An arginine on a strand of urease subunit beta from Marinomonas sp. lay where the two chains of this antibody Fv met the target. In the starting model, the light chain offered it a salt bridge while the third heavy-chain loop packed against it and a nearby glutamate. All structures and outcomes here were computed predictions about the interface, and none was measured.

Target sequence: MIPGEIQVAEGVIELNVGRKTVKIRVENTGDRPVQIGSHYHFYEVNPALSFDRELTKGFRLNIASGTAVRFEPGQGREVELVEYAGTKTIYGFRGEVMGKLVGAE

Starting Fv: VH: QVQLVQSGAEVKKPGASVKVSCKASGYIFINHRINWMRQAPGQGLEWMGWIYPRAGNTTYADKFQGRVTFTLDTSISTAYMELSRLRSDDTAVYYCARLDQPIVDGRPPKSIWGQGTLVTVSS VL: DVVMTQSPLSLPVTLGQPASISCRSSQSVVDSSGYTLLHWYLQKPGQSPQLLIYLVSNRASGVPDRFSGSGSGTDFTLKISRVEAEDVGVYYCMQNLNLRYTFGQGTKLEIK

Predicted complex (target, then binder):
């Protein structure tokens, strides 16, 4: 068993399948720069960042480990997020998850 | 379903203040900015600013800076707009709106508007 | 702030004919990720505005395919291929770069 492997659809140990990603537009509503590291749980990032926060539970920035994204004051930019490996909190609705991941519905 | 429901029409005299409420339902109130717009009779839409409940911060359009104040009561998921030192040309329908960011997984963004609140300022 | 200028401001159209509305921004409305933050709203008589087109050319939910948006740089166009009675109202372009929102003056579309 390789650490981090995810078992495929058979219901046994999960194999390392492609992790789900989402693109969102993030806006810094504050008057100071905000920097978010690659490992940070995006749902919990600095309150000054405005985005569809409900969609980001169990996600982090899809960037190289040990790097960060900087948001200048007033800046809006698109970022790509990736789900954490091995988390189960995102996959409560098998088969229709992507069509139902809009947390505001 | 996501809704914004505003307080009823108001009649005010010049020099007074007005406070319009905007009650949100159907979503996590603190996670989305509330924009305020107005529309004078026969005129176009004019942005007044926004409030972001999670951070508690605001931005006001330059024209309204110093006369408008946005506030919240998060316990009842309600945003407020107060406009002071009213003039007759402040007569307008005032809207609150949640204007979702346009890039979310390729799905169309939501644009949710309150029903509007007519404020009439007359002698 | 970015000024949005629409033309025409009044647009009488015969049912079934095409309509075209122009919008020009006083400066670029492209964000740091390369998205053009230009949108179109329709306000039907007696109603709140509703989103019609976002990011220049994408139709919002439930918007018929007779509506299309285009443009580049600072010049944008909304087209209706065949005007129907339900299309009556005021059309606004809007930009929201840097969390500051500005609307065009509005174009009133009427059936003649």

H: and L: mark the binder's heavy and light chains, numbered sequentially along each chain, and residues without a prefix belong to the target. Each candidate was built on the best design so far, called the parent.

## Candidate 1: H:Lys110

The first swap was H:lysine 110 to glutamate, at a CDR-H3 position with no lasting target contact. The modelled interface improved, and this became the parent.

The glutamate made no steady contact either, so direct interactions did not explain the gain. Reversing the charge may have influenced the loop's shape or the overall electrostatics.

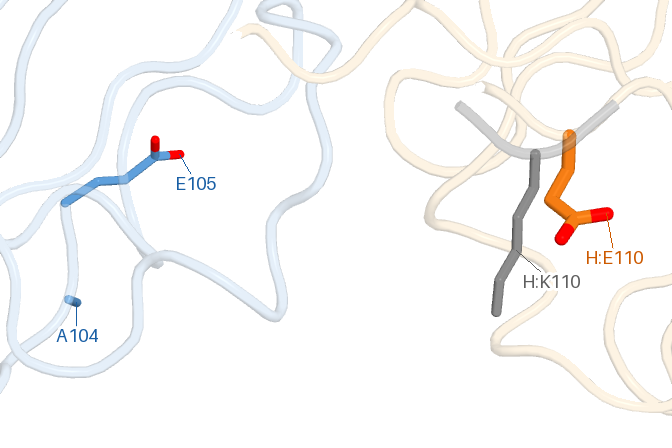
H:lysine 110 to glutamate, with the old side chain in gray, the new one in orange, and target Ala104 and Glu105 in blue. In every panel, a dashed line is a polar contact in that particular model; only those that persist from model to model count as bonds in the text.

## Candidate 2: L:Asp31

In CDR-L1, L:aspartate 31 to glutamine replaced the residue that packed against Arg25 and formed a salt bridge with it. The swap was predicted to be tolerated, without a gain, and the parent stayed.

The glutamine lay against Gln75 and hydrogen bonded to the Gly76 backbone. The pose shifted: H:Asn31 and H:His32 found hydrogen bonds to Ser50 and Asp52, while H:Arg33 and H:Gln101 lost theirs to Ser50, and H:Gln101 lost one to Arg25. The gains and losses probably offset each other.

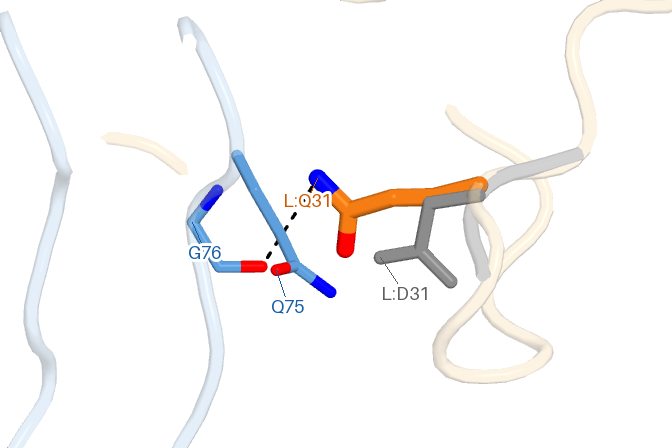
L:aspartate 31 to glutamine with target Gln75 and Gly76, the old binder laid onto the new pose.

## Candidate 3: CDR-H1 and CDR-H3

This candidate combined H:histidine 32 to tyrosine, H:glutamine 101 to glycine, H:arginine 107 to tyrosine and H:glutamate 110 back to lysine. H:Gln101 had hydrogen bonded to Arg25, Glu27 and the Ser50 backbone, H:Arg107 had grazed Leu55, and the other two had no stable partners. The result was a predicted loss, and the set was dropped.

H:Tyr32 hydrogen bonded to Asp52 and H:Tyr107 rested on Leu55, but the glycine held no contact, and H:Val104 came away from Lys23 and Glu78. A more flexible loop or the undoing of the first swap could have contributed, though neither was isolated here.

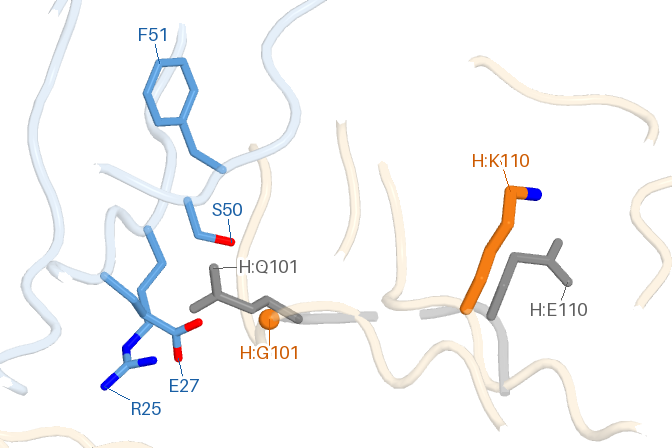
H:glutamine 101 to glycine and H:glutamate 110 to lysine, with target Arg25, Glu27, Ser50 and Phe51.

## Candidate 4: CDR-H2 and CDR-L1

The swaps were H:tyrosine 52 to isoleucine, H:arginine 54 to isoleucine, H:alanine 55 to glutamine and L:tyrosine 35 to methionine. H:Tyr52 had covered Thr29 and Ser50 and hydrogen bonded to the Leu49 backbone. H:Arg54 and H:Ala55 had leaned on Pro47, the arginine also on Arg53, and L:Tyr35 had packed against and hydrogen bonded to Glu78.

The modelled interface deteriorated sharply, and the parent was kept. No reliable pose emerged, so new contacts could not be read. Losing tyrosines that supplied both a ring and a hydrogen bond was a plausible cause, but the four swaps could not be separated.

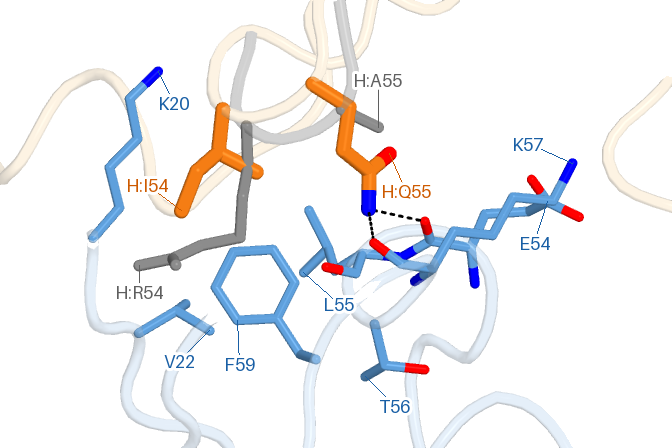
H:arginine 54 to isoleucine and H:alanine 55 to glutamine with target residues including Glu54, Leu55 and Lys57, the old binder laid onto the new pose.

## Candidate 5: All three heavy-chain loops

Here H:arginine 33 to histidine came with H:tryptophan 50 to serine, H:alanine 55 to leucine and H:valine 104 to tyrosine. The arginine had formed a salt bridge with Glu27 and a hydrogen bond with Ser50. The tryptophan had sat against Thr29, the alanine against Pro47, and the valine against Lys23, Ile24 and Glu78.

This was expected to be a far weaker binder and was not carried forward. Its placement on the target was uncertain. Removing a large ring while adding bulk elsewhere may have spoiled the fit.

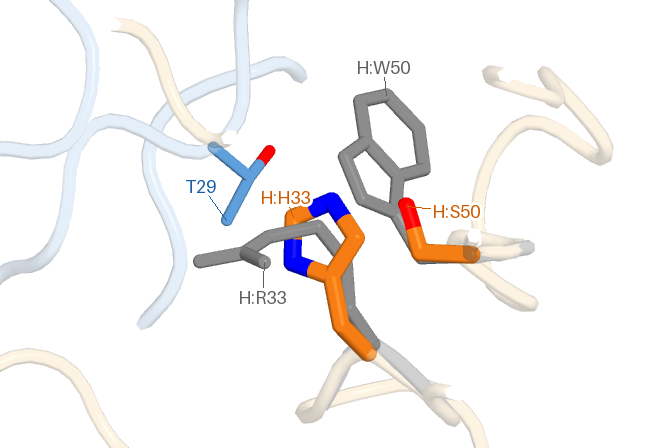
H:arginine 33 to histidine and H:tryptophan 50 to serine with target Thr29, the old binder laid onto the new pose.

## Candidate 6: H:Arg107

H:arginine 107 to valine changed a CDR-H3 residue that only brushed Leu55 in the parent. The swap was predicted to be severely damaging and was discarded.

The valine had no steady partner, H:Ile28 left Glu54, and H:Gln101 traded a hydrogen bond to Arg25 for one to Ser50. These changes hardly explained so large a loss. The arginine had paired with Asp52 in the starting model, so its reach and charge may have mattered more than the parent's contacts suggested.

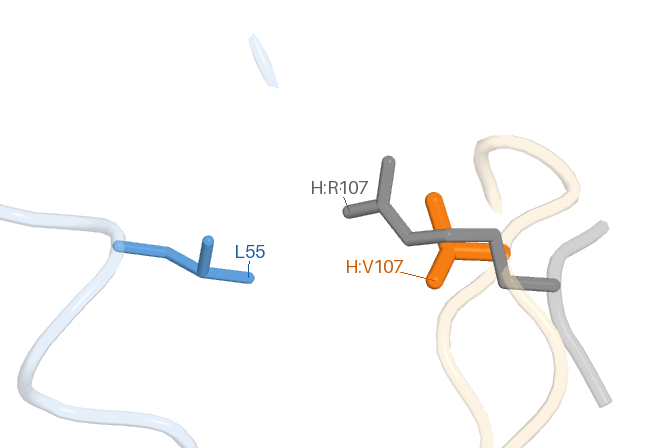
H:arginine 107 to valine, with target Leu55.

## Candidate 7: L:Asn96

In CDR-L3, L:asparagine 96 to histidine altered a position with no consistent target contact. A predicted gain followed, making this the parent.

The histidine lightly touched Arg25 and Glu27, and H:Pro102 now packed against Arg25, although H:Val104 lost its packing with Lys23. The larger, still polar ring may have filled space beside this charged pair.

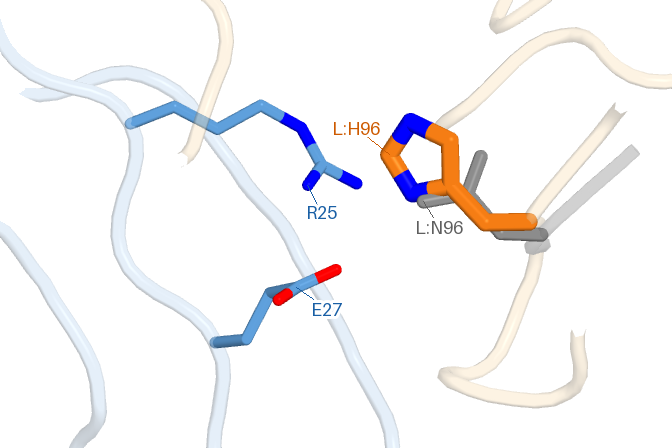
L:asparagine 96 to histidine, with target Arg25 and Glu27.

## Candidate 8: Four heavy-chain positions

This set comprised H:arginine 33 to leucine, H:alanine 55 to serine, H:isoleucine 103 to leucine and H:aspartate 105 to threonine. H:Arg33 had held its salt bridge to Glu27 and hydrogen bond to Ser50. H:Ala55 had packed against Pro47 and H:Asp105 against Lys23, while H:Ile103 had skimmed Lys23, Asp52 and Leu55.

Together the swaps were predicted to be advantageous, and all four entered the parent. H:Leu33 only grazed Glu27, Thr29 and Ser50, H:Ser55 stayed on Pro47, H:Leu103 had no steady contact, and H:Thr105 lay on Val22. H:Asn57 gained packing with Thr29 and H:Gln101 a bond to the Arg25 backbone, while CDR-H1 lost some contact with Arg53 and Glu54.

No single swap could take the credit, but the Glu27 salt bridge was dispensable in this combination. Burying charges costs hydration, which may have cancelled much of its benefit.

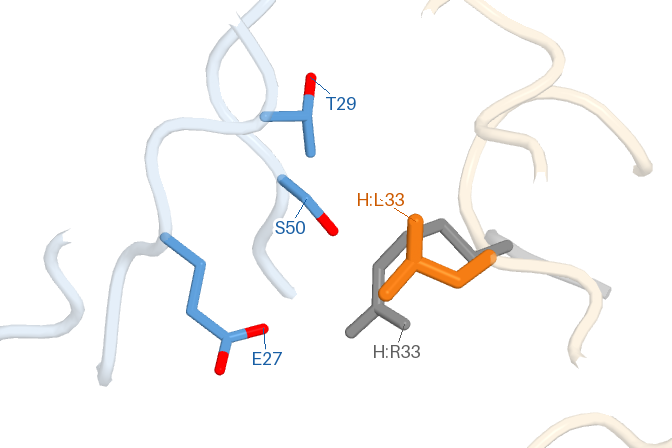
H:arginine 33 to leucine, with target Glu27, Thr29 and Ser50.

## Candidate 9: Tyrosine at H:54

H:arginine 54 to tyrosine replaced a CDR-H2 residue that packed against Pro47 and Arg53, close to the latter's like charge. The modelled interface was about as good as before, so the parent stood.

The tyrosine kept that packing without the repulsion, and H:Thr105 gained a bond to the Lys23 backbone. However, H:Asn57 lost its bond to the Thr29 backbone, which perhaps evened the balance.

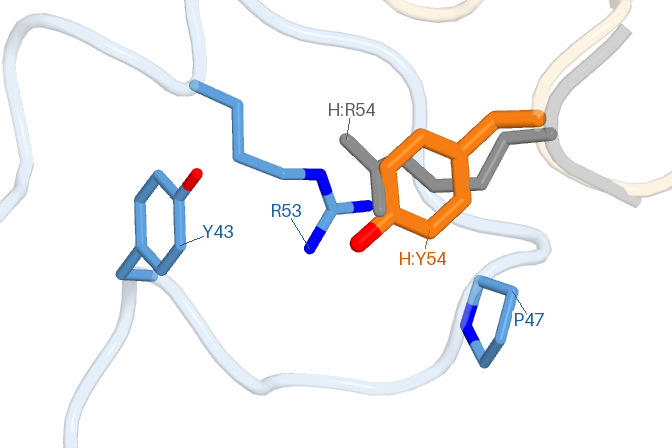
H:arginine 54 to tyrosine, with target Tyr43, Pro47 and Arg53.

## Candidate 10: Tryptophan at H:54

H:arginine 54 to tryptophan put a larger ring at the same spot against Pro47 and Arg53. This candidate was expected to be a weaker binder, and the arginine stayed.

Much as with tyrosine, the packing survived and H:Asn57 lost its backbone bond. This time H:Asn31 also lost its bond to Glu54, and H:Gln101 its bond to the Arg25 backbone. The bulkier indole may have nudged the heavy chain out of alignment.

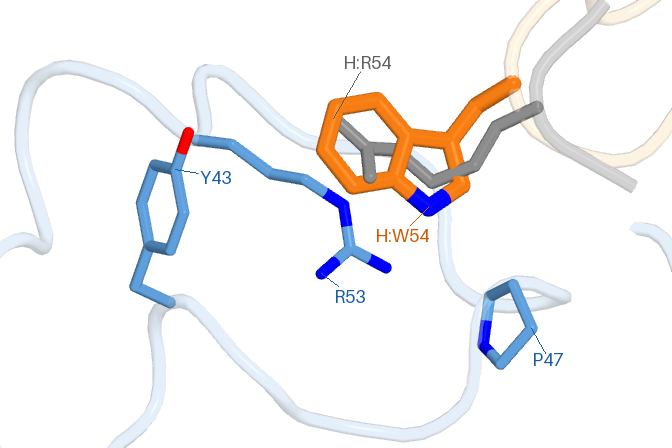
H:arginine 54 to tryptophan, with target Tyr43, Pro47 and Arg53.

## Candidate 11: CDR-H2, CDR-H3 and CDR-L3

H:glutamine 101 to leucine accompanied three reversions: H:serine 55 to alanine, H:threonine 105 to aspartate and L:histidine 96 to asparagine. The glutamine had bonded to Arg25, Glu27 and Ser50, the serine had touched Pro47 and the threonine Val22, and the histidine had just reached Arg25 and Glu27.

The predicted loss was large, and the parent was retained. The Fv adopted a different pose, with H:Leu101 making a backbone hydrogen bond to target Asp31, H:Asp105 on Pro47, and the other two positions out of steady contact. Changing several supports at once probably undermined the original arrangement.

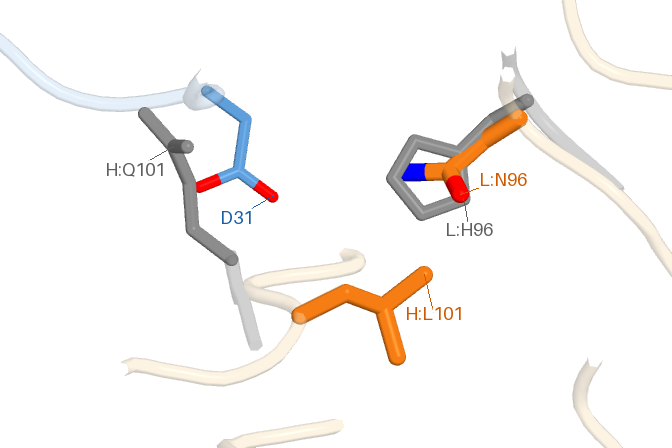
H:glutamine 101 to leucine and L:histidine 96 to asparagine with target Asp31, the old binder laid onto the new pose.

## Candidate 12: H:Gln101

H:glutamine 101 to leucine was then made alone, at the residue hydrogen bonded to Arg25, Glu27 and the Ser50 backbone. It was predicted to be tolerated, leaving the parent unchanged.

The leucine made no steady contact, but H:Thr105 met Leu55 and L:Ser33 met Arg77, possibly compensating. Hydrogen bonds across an interface replace bonds to water, so their net value can be small. This swap alone therefore did not account for candidate 11.

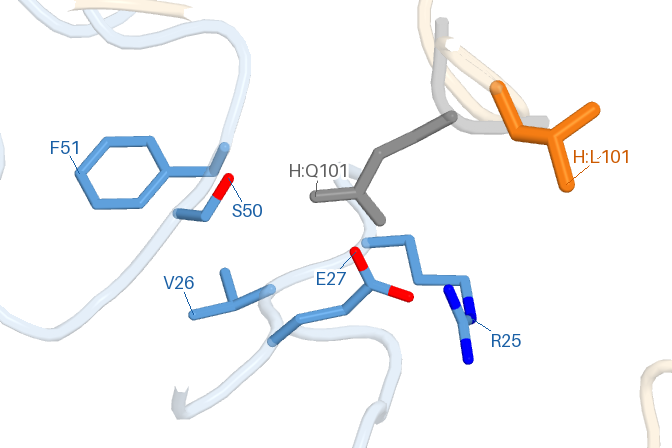
H:glutamine 101 to leucine, with target Arg25, Val26, Glu27, Ser50 and Phe51.

## Candidate 13: L:His96

L:histidine 96 to aspartate changed the residue in light contact with Arg25 and Glu27. The modelled interface deteriorated, and histidine was kept.

The aspartate formed no steady contact, even with Arg25. Hydrogen bonds also disappeared from H:Asn31 to Glu54, H:Asn57 to the Thr29 backbone and H:Gln101 to the Arg25 backbone. Like asparagine, aspartate was probably too short, and Glu27 may have repelled it.

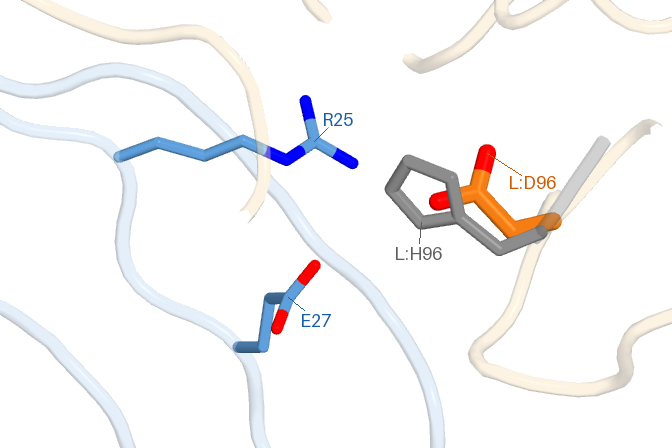
L:histidine 96 to aspartate, with target Arg25 and Glu27.

## Candidate 14: L:Asn98

L:asparagine 98 to tyrosine enlarged a CDR-L3 residue that had scarcely reached Gly74. There was neither a predicted gain nor a loss, and the swap was not adopted.

The ring lay across Gly74 and Gln75, and CDR-H3 picked up contacts with Glu78, Asp52 and Lys23. Why these brought no benefit was unclear, though the ring may have remained largely exposed to water.

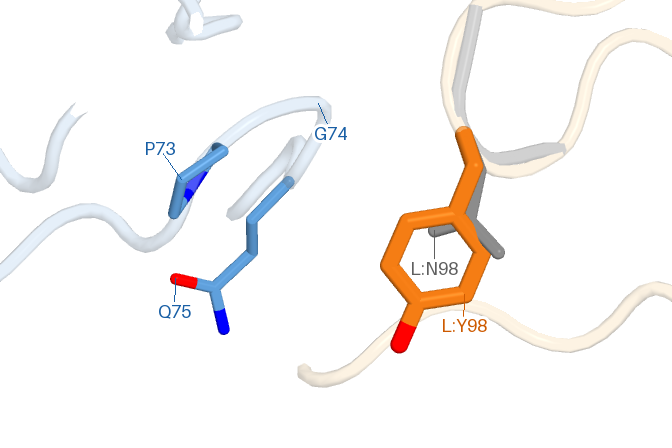
L:asparagine 98 to tyrosine, with target Pro73, Gly74 and Gln75.

## What the predictions favored

Candidate 8 was the best design overall and was expected to be a far stronger binder than the start. It carried H:Leu33, H:Ser55, H:Leu103, H:Thr105, H:Glu110 and L:His96.

Final Fv: VH: QVQLVQSGAEVKKPGASVKVSCKASGYIFINHLINWMRQAPGQGLEWMGWIYPRSGNTTYADKFQGRVTFTLDTSISTAYMELSRLRSDDTAVYYCARLDQPLVTGRPPESIWGQGTLVTVSS VL: DVVMTQSPLSLPVTLGQPASISCRSSQSVVDSSGYTLLHWYLQKPGQSPQLLIYLVSNRASGVPDRFSGSGSGTDFTLKISRVEAEDVGVYYCMQHLNLRYTFGQGTKLEIK

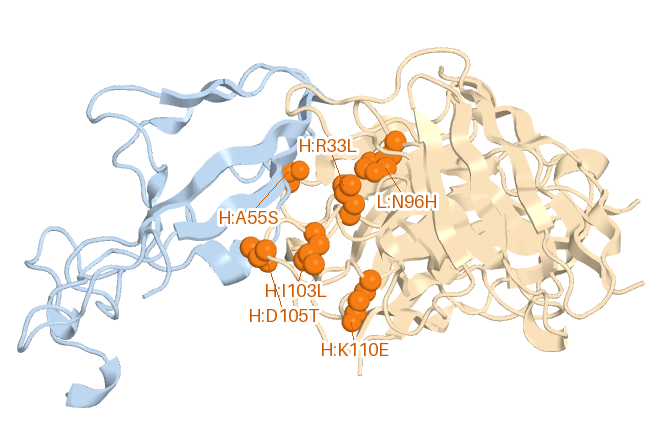
The final complex, with the target in pale blue, the binder in pale orange and the side chains that differ from the start as orange spheres.

The favored interface covered Thr29 with aromatic rings at H:50 and H:52, backed by hydrogen bonds from H:Asn57, and met Glu78 with L:Ser33 and L:Tyr35. The three aromatics were only ever replaced in groups, so their individual importance remained an inference. Single swaps gave firmer support for a long, positive arginine at H:107, which paired with Asp52 in the final model, for histidine at L:96 beside Arg25 and Glu27, and for glutamate over lysine at H:110.

Some conspicuous polar contacts were negotiable: L:Asp31 and H:Gln101 could each be replaced without predicted cost, and leucine served at H:33 alongside its companion swaps. Against Pro47 and Arg53, arginine and tyrosine suited H:54 about equally. The predictions favored avoiding tryptophan there, valine at H:107, aspartate at L:96, and combined swaps that stripped the aromatic cover from Thr29.